# Side-chain swaps in a minibinder against a Schekmanbacteria anti-sigma factor antagonist

The target is an anti-sigma factor antagonist from Candidatus Schekmanbacteria, or possibly one domain of it.

Target sequence: MEELNKIKKSKQGIFSIVSVSDAIVEDVASEFQKAVSESLERGEVKIILDLTSVPFISSKGLEILLEMHKESQKKGGGIKIASPSEICVDIFYATHLANSLEIYSDIESARRSFL

Starting minibinder: MSRRLRRRLEARKREFLERLREDARREAARRGLEVDSERFRRLFEEAMARVARILDKLMDLVPSEEEYVSRLEAIYGADMRIILVEVASD

Structure prediction before any mutation:
Amino acid sequence: MEELNKIKKSKQGIFSIVSVSDAIVEDVASEFQKAVSESLERGEVKIILDLTSVPFISSKGLEILLEMHKESQKKGGGIKIASPSEICVDIFYATHLANSLEIYSDIESARRSFL
Amino acid sequence: MSRRLRRRLEARKREFLERLREDARREAARRGLEVDSERFRRLFEEAMARVARILDKLMDLVPSEEEYVSRLEAIYGADMRIILVEVASD
Repeated sequence: MEELNKIKKSKQGIFSIVSVSDAIVEDVASEFQKAVSESLERGEVKIILDLTSVPFISSKGLEILLEMHKESQKKGGGIKIASPSEICVDIFYATHLANSLEIYSDIESARRSFL
Repeated sequence: MSRRLRRRLEARKREFLERLREDARREAARRGLEVDSERFRRLFEEAMARVARILDKLMDLVPSEEEYVSRLEAIYGADMRIILVEVASD
């Protein structure tokens, strides 16, 4: 309850890094939404979503991701994707969500794209 | 992965694709697409093939039939979107 076991947040300069350590389904998707919403409330609108340890993302996860990305953009930022798994990349491209999301091979590349 | 597990996962994939095919065609028709046209049939089969490939890759991520079924249900909406976006493209 008090601690997010699957979601970790950190800062690197002006960016908020949100790392997820499990498949983005059901409860994990809800905790991801909460974590991003909290960052946006603090004015941390430039967000890197670290998917290094995320083997899968559900339809609910995709909906939440896009919703949070749009909210971040309205506040002058956005969510950039780092290190997605092969299946997550396939899903992003086949659903045409890659047209709305910037996808990078690692966090450093995503960080540089904000500069 | 064992041959027996692979065969069970293939059966579950086949069942899921049959259901998805029916639902997606019905939804496309409901949206006013010409579901009997040659263009629709080609795009629809290409989209179904892309979904099948994703489901094949998903087999490598699961330790059991039960987990595979759970993941199939979790991706259903994304798979529907894959099909509907493709068949509606110009």

Every structure and binding outcome here is a computer prediction, and none comes from a lab measurement.

## L61→F, R81→T and I82→T

For L61→F, R81→T and I82→T together, the predicted outcome is a loss of affinity. The starting design stays the incumbent, the best design so far and the parent of the next variant.

The binder's L61, in helix 2, lies against target P55 and I87. In helix 3, its R81 meets target T95 and its I82 meets A94 and T95. The variant cannot be placed reliably on the target. A bulkier ring at 61 or shorter, polar threonines could spoil the fit, but no swap can be singled out.

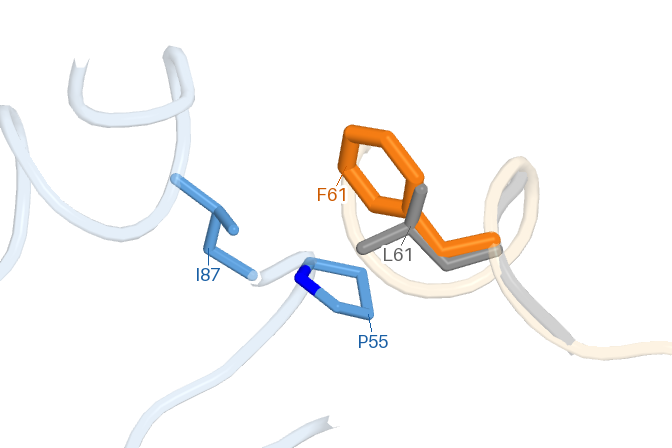
L61→F near target P55 and I87, with the variant overlaid on the earlier pose, the old side chain in gray, the new one in orange and target residues in blue. In every panel, a dashed line is a polar contact in that particular model; the text counts only contacts that most of the models share.

## A74→D and V85→T

Predicted affinity increases following A74→D and V85→T, making this variant the incumbent.

Both sit in helix 3. Aspartate at 74 keeps alanine's contact with target F56 and its backbone hydrogen bonding to S59, and also reaches S58. Threonine, shaped much like valine, still rests against target H96, while the binder's I54 picks up target I91. The wider contact may help, though the credit belongs to the pair.

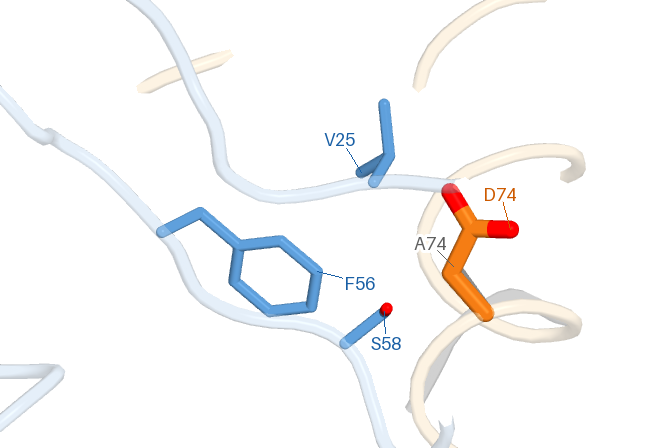
A74→D with target V25, F56 and S58.

## L58→R and I82→V

Modelled binding after L58→R and I82→V is far worse than the incumbent's, so both are dropped.

The binder's L58, in helix 2, nestles against target F56 and I87, and its I82 covers A94 and T95. No dependable binding arrangement emerges for the variant. Putting a charge between hydrophobic residues is probably costly, but shortening residue 82 may also hurt.

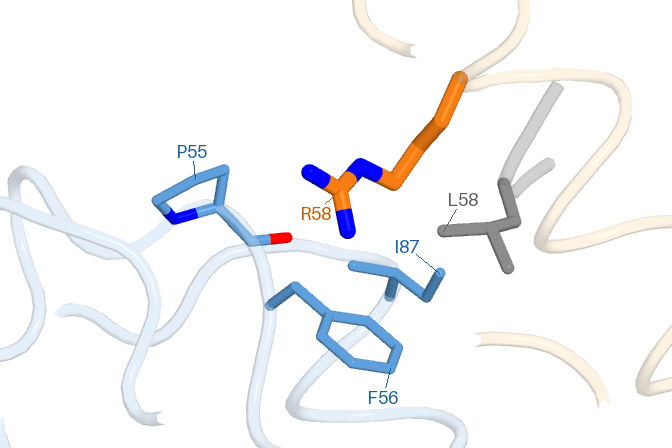
L58→R near target P55, F56 and I87, overlaid on the earlier pose.

## R71→I, R81→Q and I82→V

Predicted binding strength for the R71→I, R81→Q and I82→V variant seems far lower, and the incumbent stays.

In helix 3 of the incumbent, R71 leans on target F56, R81 only grazes L66, T95 and L97, and I82 sits against A94 and T95. Each replacement is shorter, and the modelled complex becomes uncertain. Position 82 has changed in every losing variant so far, which is suspicious, but it has never changed alone.

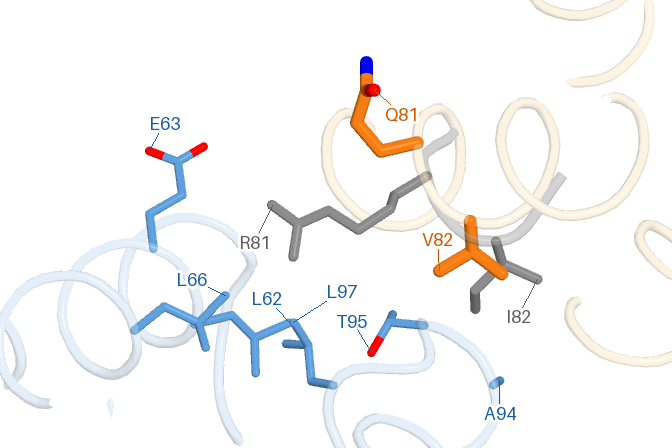
I82→V and R81→Q near target L62, E63, L66, A94, T95 and L97, overlaid on the earlier pose.

## A78→V

The A78→V variant is predicted to be a far stronger binder, and it takes over as the incumbent.

Alanine at this helix 3 position offers just a backbone hydrogen bond to target S59. Valine instead fits against target S58, S59 and I91, suggesting that its extra methyl groups fill an empty space.

The neighbours adjust too. The binder's K57 gains target I87, its D74 trades S58 for V25, and its T85 gains T95, while its I54 lets go of I87 and I91.

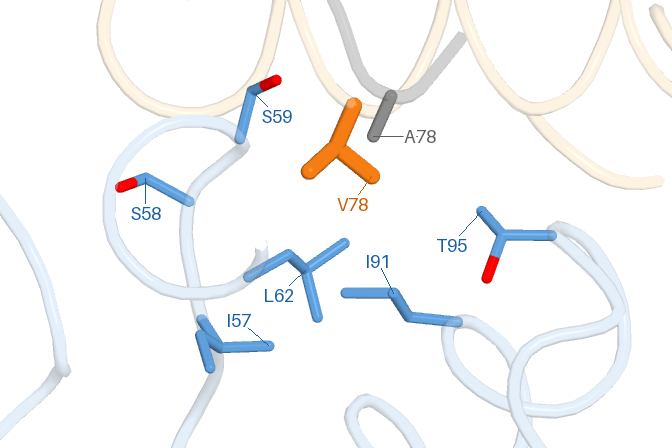
A78→V among target I57, S58, S59, L62, I91 and T95.

## R71→W

R71→W is likely an improvement in predicted binding, and it is carried forward.

Arginine touches target F56, whereas tryptophan spans both F56 and P55. Aromatic rings stack well against proline and phenylalanine, so the broad indole plausibly covers this target loop better than a flexible, charged chain.

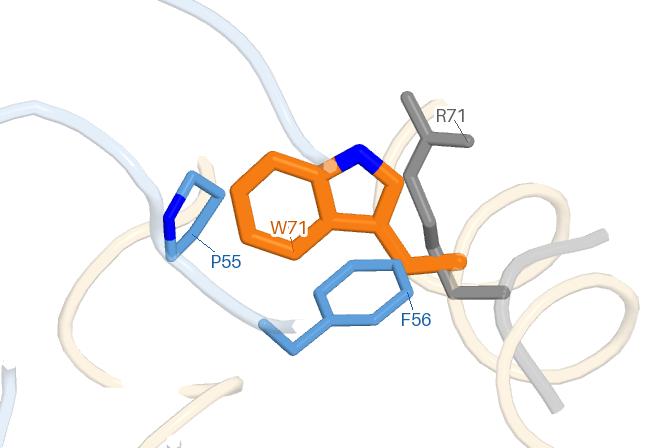
R71→W beside target P55 and F56.

## K57→F

For K57→F, the predicted outcome is a large loss of affinity, and the lysine stays.

From helix 2, the binder's K57 forms salt bridges with target E86 and D90 and also lies against I87. With phenylalanine, the prediction no longer settles on a convincing complex. A ring can offer hydrophobic surface but cannot pair with acids, so the missing charge is the likely problem.

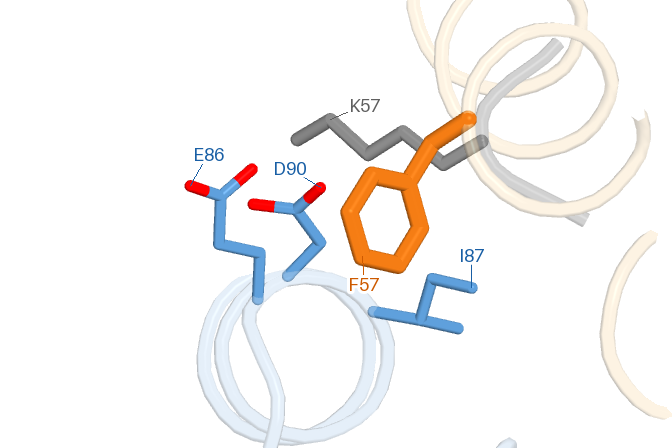
K57→F near target E86, I87 and D90, overlaid on the earlier pose.

## W71→K, D74→W and R81→W

Predicted affinity is roughly maintained following W71→K, D74→W and R81→W, and the incumbent is unchanged.

Lysine at 71 holds target F56 but loses P55. Tryptophan at 74 meets target V25 and F56, just as aspartate does. At 81, tryptophan gives up arginine's hydrogen bond to target S59, keeps L62 and T95, and spreads across S59, E63 and L97. Elsewhere, the binder's L61 gains target I87 and its I75 loses F56. Gains and losses may be cancelling out.

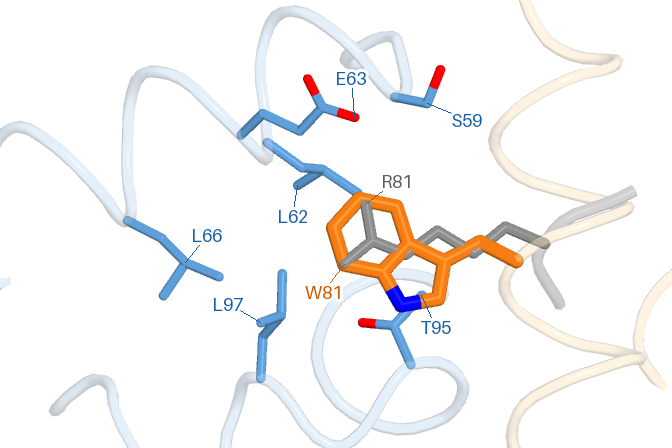
R81→W among target S59, L62, E63, L66, T95 and L97.

## I82→L

Modelled binding after I82→L is far worse than the incumbent's, so isoleucine remains.

The binder's I82 sits against target A94, and the leucine variant has no reliable placement. These side chains are equally large and similarly greasy, but they branch at different carbons. The site therefore seems sensitive to exact shape, which also fits the earlier losses involving threonine and valine.

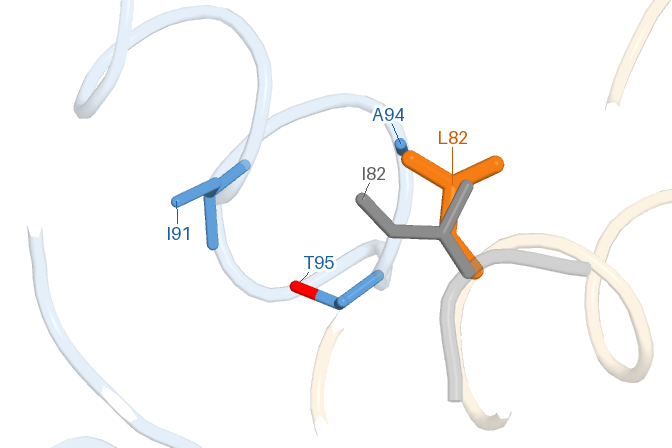
I82→L near target I91, A94 and T95.

## L58→A

Predicted binding strength for the L58→A variant seems far lower than the incumbent's, and the swap is discarded.

Leucine reaches target F56 and I87, while alanine only brushes I87. The binder's W71 also loses target P55, and its I75 loses F56. Leucine appears to support a whole hydrophobic cluster that neither a methyl group nor, judging by the earlier variant, a charged arginine can sustain.

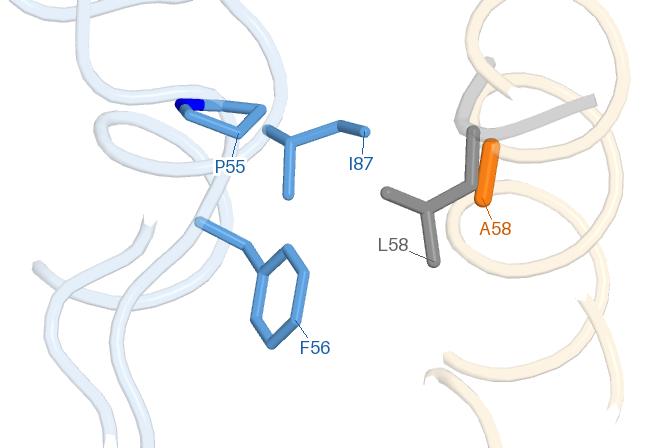
L58→A beside target P55, F56 and I87.

## T85→Y

The T85→Y variant is predicted to be a far weaker binder, leaving the incumbent in place.

The binder's threonine rests on target H96. Tyrosine keeps that contact and adds T95, so the contacts alone do not explain the drop. Perhaps the ring is awkward where compact valine and threonine both fit.

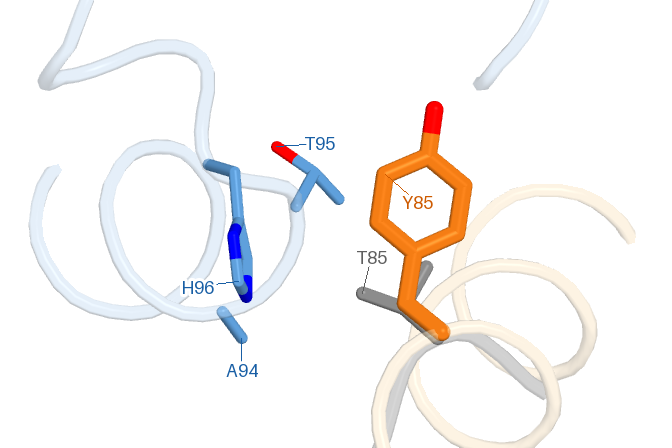
T85→Y beside target A94, T95 and H96.

## E67→R

E67→R is likely an improvement in predicted binding, and this variant becomes the incumbent.

Neither side chain at this helix 3 position makes lasting contact with the target. Reversing the charge could alter long-range attraction or the binder's own stability, but the contacts offer no explanation.

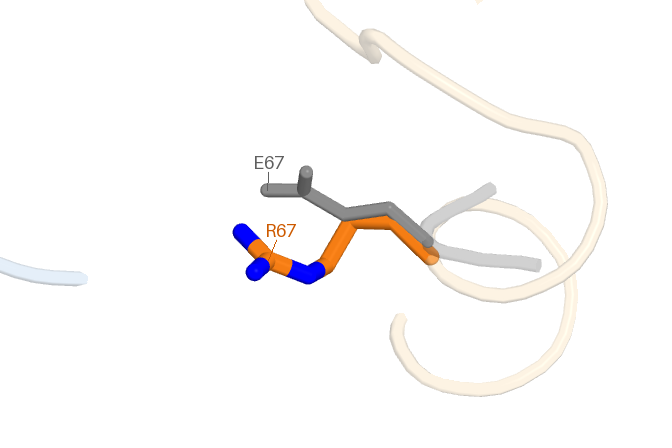
E67→R, with no target residue close enough to show.

## E34→P

For E34→P, the predicted outcome is essentially no change in affinity, and the swap is not kept.

Position 34 lies in a binder loop and has no sustained target contact with either residue. Loops often accommodate proline's rigid backbone. The binder's R81 picks up target L62 and its T85 picks up T95, without evident benefit.

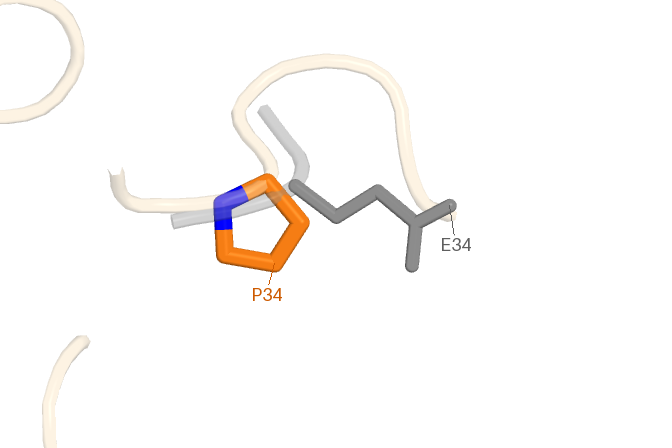
E34→P, with no target residue near enough to draw.

## A11→P, R81→L and L84→M

Predicted affinity increases following A11→P, R81→L and L84→M, and all three join the incumbent.

Binder positions 11, in helix 1, and 84, in helix 3, have no stable target contact before or after. Leucine at 81 touches target T95, as arginine does. An uncharged side chain may suit that spot, but the contacts do not account for the gain and no swap is isolated. Proline usually strains a helix, so P11 is no general recipe.

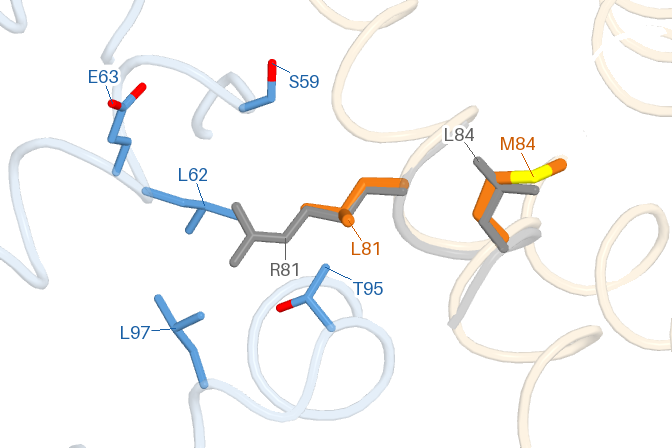
R81→L and L84→M near target S59, L62, E63, T95 and L97.

## L58→W

Modelled binding after L58→W is far worse than the incumbent's, so leucine stays.

Tryptophan still meets target F56 and I87. However, the binder's L61 loses target P55 and its R50 gains A94, hinting that the large ring shifts helix 2. Taken with alanine and arginine, this suggests the site needs a nonpolar residue of about leucine's size.

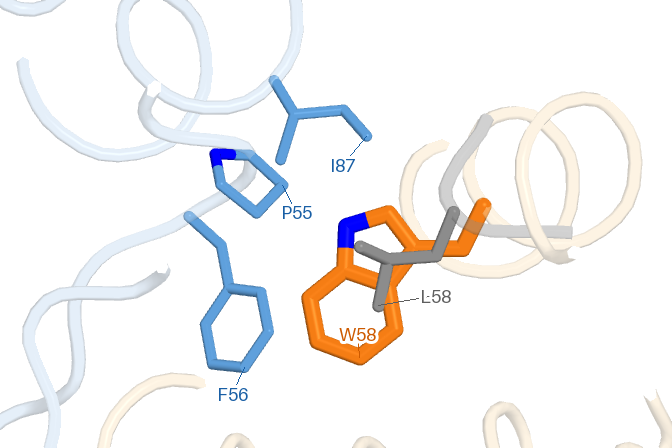
L58→W beside target P55, F56 and I87.

## I75→V

Predicted binding strength for the I75→V variant seems level with that of the incumbent, which is retained.

Both side chains reach target F56 from helix 3. Valine preserves the branching and hydrophobic character, and isoleucine's extra carbon appears dispensable here.

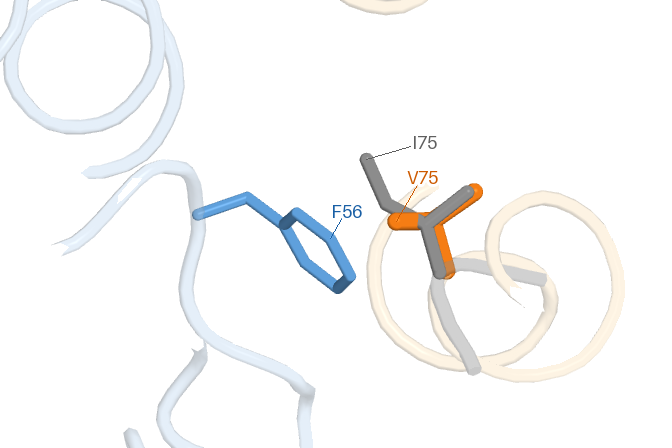
I75→V beside target F56.

## R50→D

The R50→D variant is predicted to be a far weaker binder and is set aside.

The binder's R50, in helix 2, only skims target A94, yet the aspartate variant cannot be docked with any certainty. So slight a contact does not explain the loss. One possibility is that a negative charge is unwelcome on the helix facing target E86 and D90.

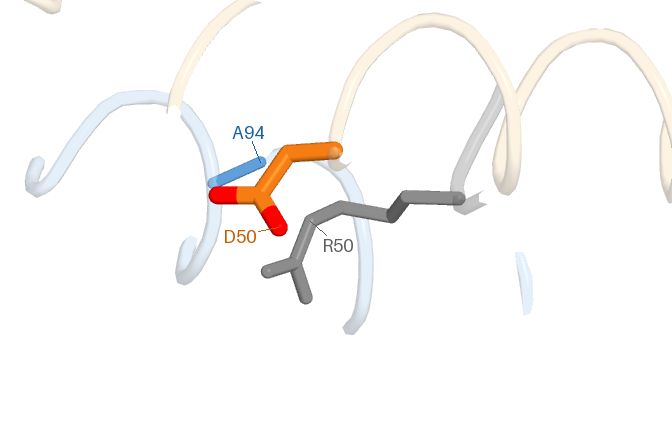
R50→D near target A94.

## K57→M, I75→E and L81→F

The combination of K57→M, I75→E and L81→F is likely a major setback for predicted binding, and the incumbent holds.

Methionine cannot make lysine's salt bridges with target E86 and D90. Glutamate puts a charge where isoleucine meets target F56, and phenylalanine adds bulk where leucine meets T95. No trustworthy complex emerges. Losing the lysine fits the K57→F result, though the other swaps may contribute.

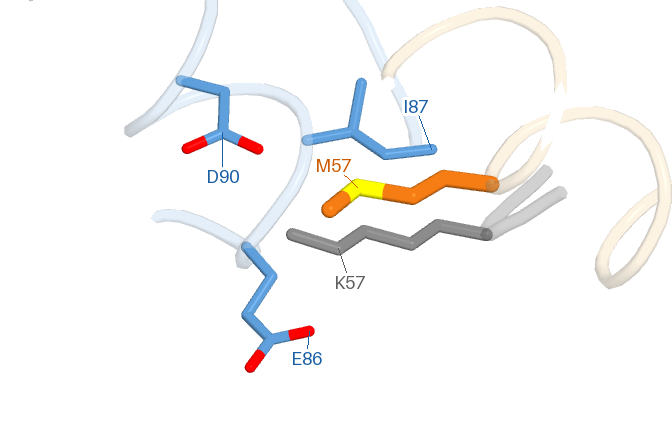
K57→M near target E86, I87 and D90.

## The resulting design

The best design overall carries A11→P, E67→R, R71→W, A74→D, A78→V, R81→L, L84→M and V85→T. It is predicted to bind far better than the start, with a confidently modelled interface.

Final sequence: MSRRLRRRLEPRKREFLERLREDARREAARRGLEVDSERFRRLFEEAMARVARILDKLMDLVPSEERYVSWLEDIYGVDMLIIMTEVASD

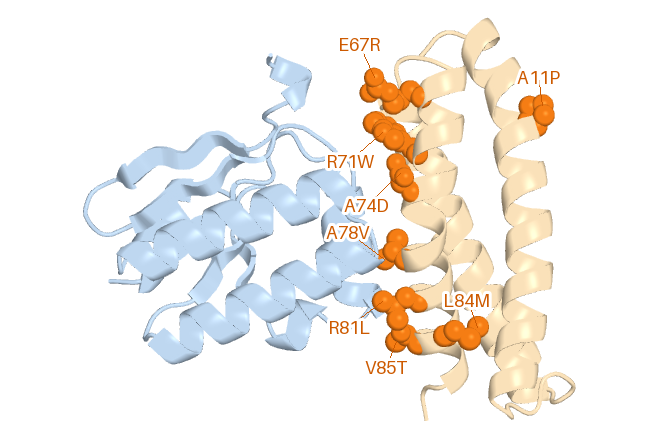
The final complex, with the target in pale blue, the binder in pale orange and side chains that differ from the start as orange spheres.

## What this target wants from a binder

The predictions favor hydrophobic cover over target P55, F56 and I87. The binder supplies it with leucine at 58, tryptophan at 71 and isoleucine or valine at 75, with L61 and D74 alongside. Valine at 78, against target S58, S59 and I91, gives the clearest gain from a single swap.

They also favor lysine at binder position 57 to pair with target E86 and D90, a patch that the binder's I54 also touches. Along target A94, T95 and H96, they prefer isoleucine at 82 and a compact residue at 85. Position 81 seems more flexible, and arginine at 67 helps for reasons the contacts do not reveal.

The changes to avoid, according to these predictions, are removing the charge at 57, shrinking, enlarging or charging 58, reshaping 82, putting tyrosine at 85 and placing aspartate at 50.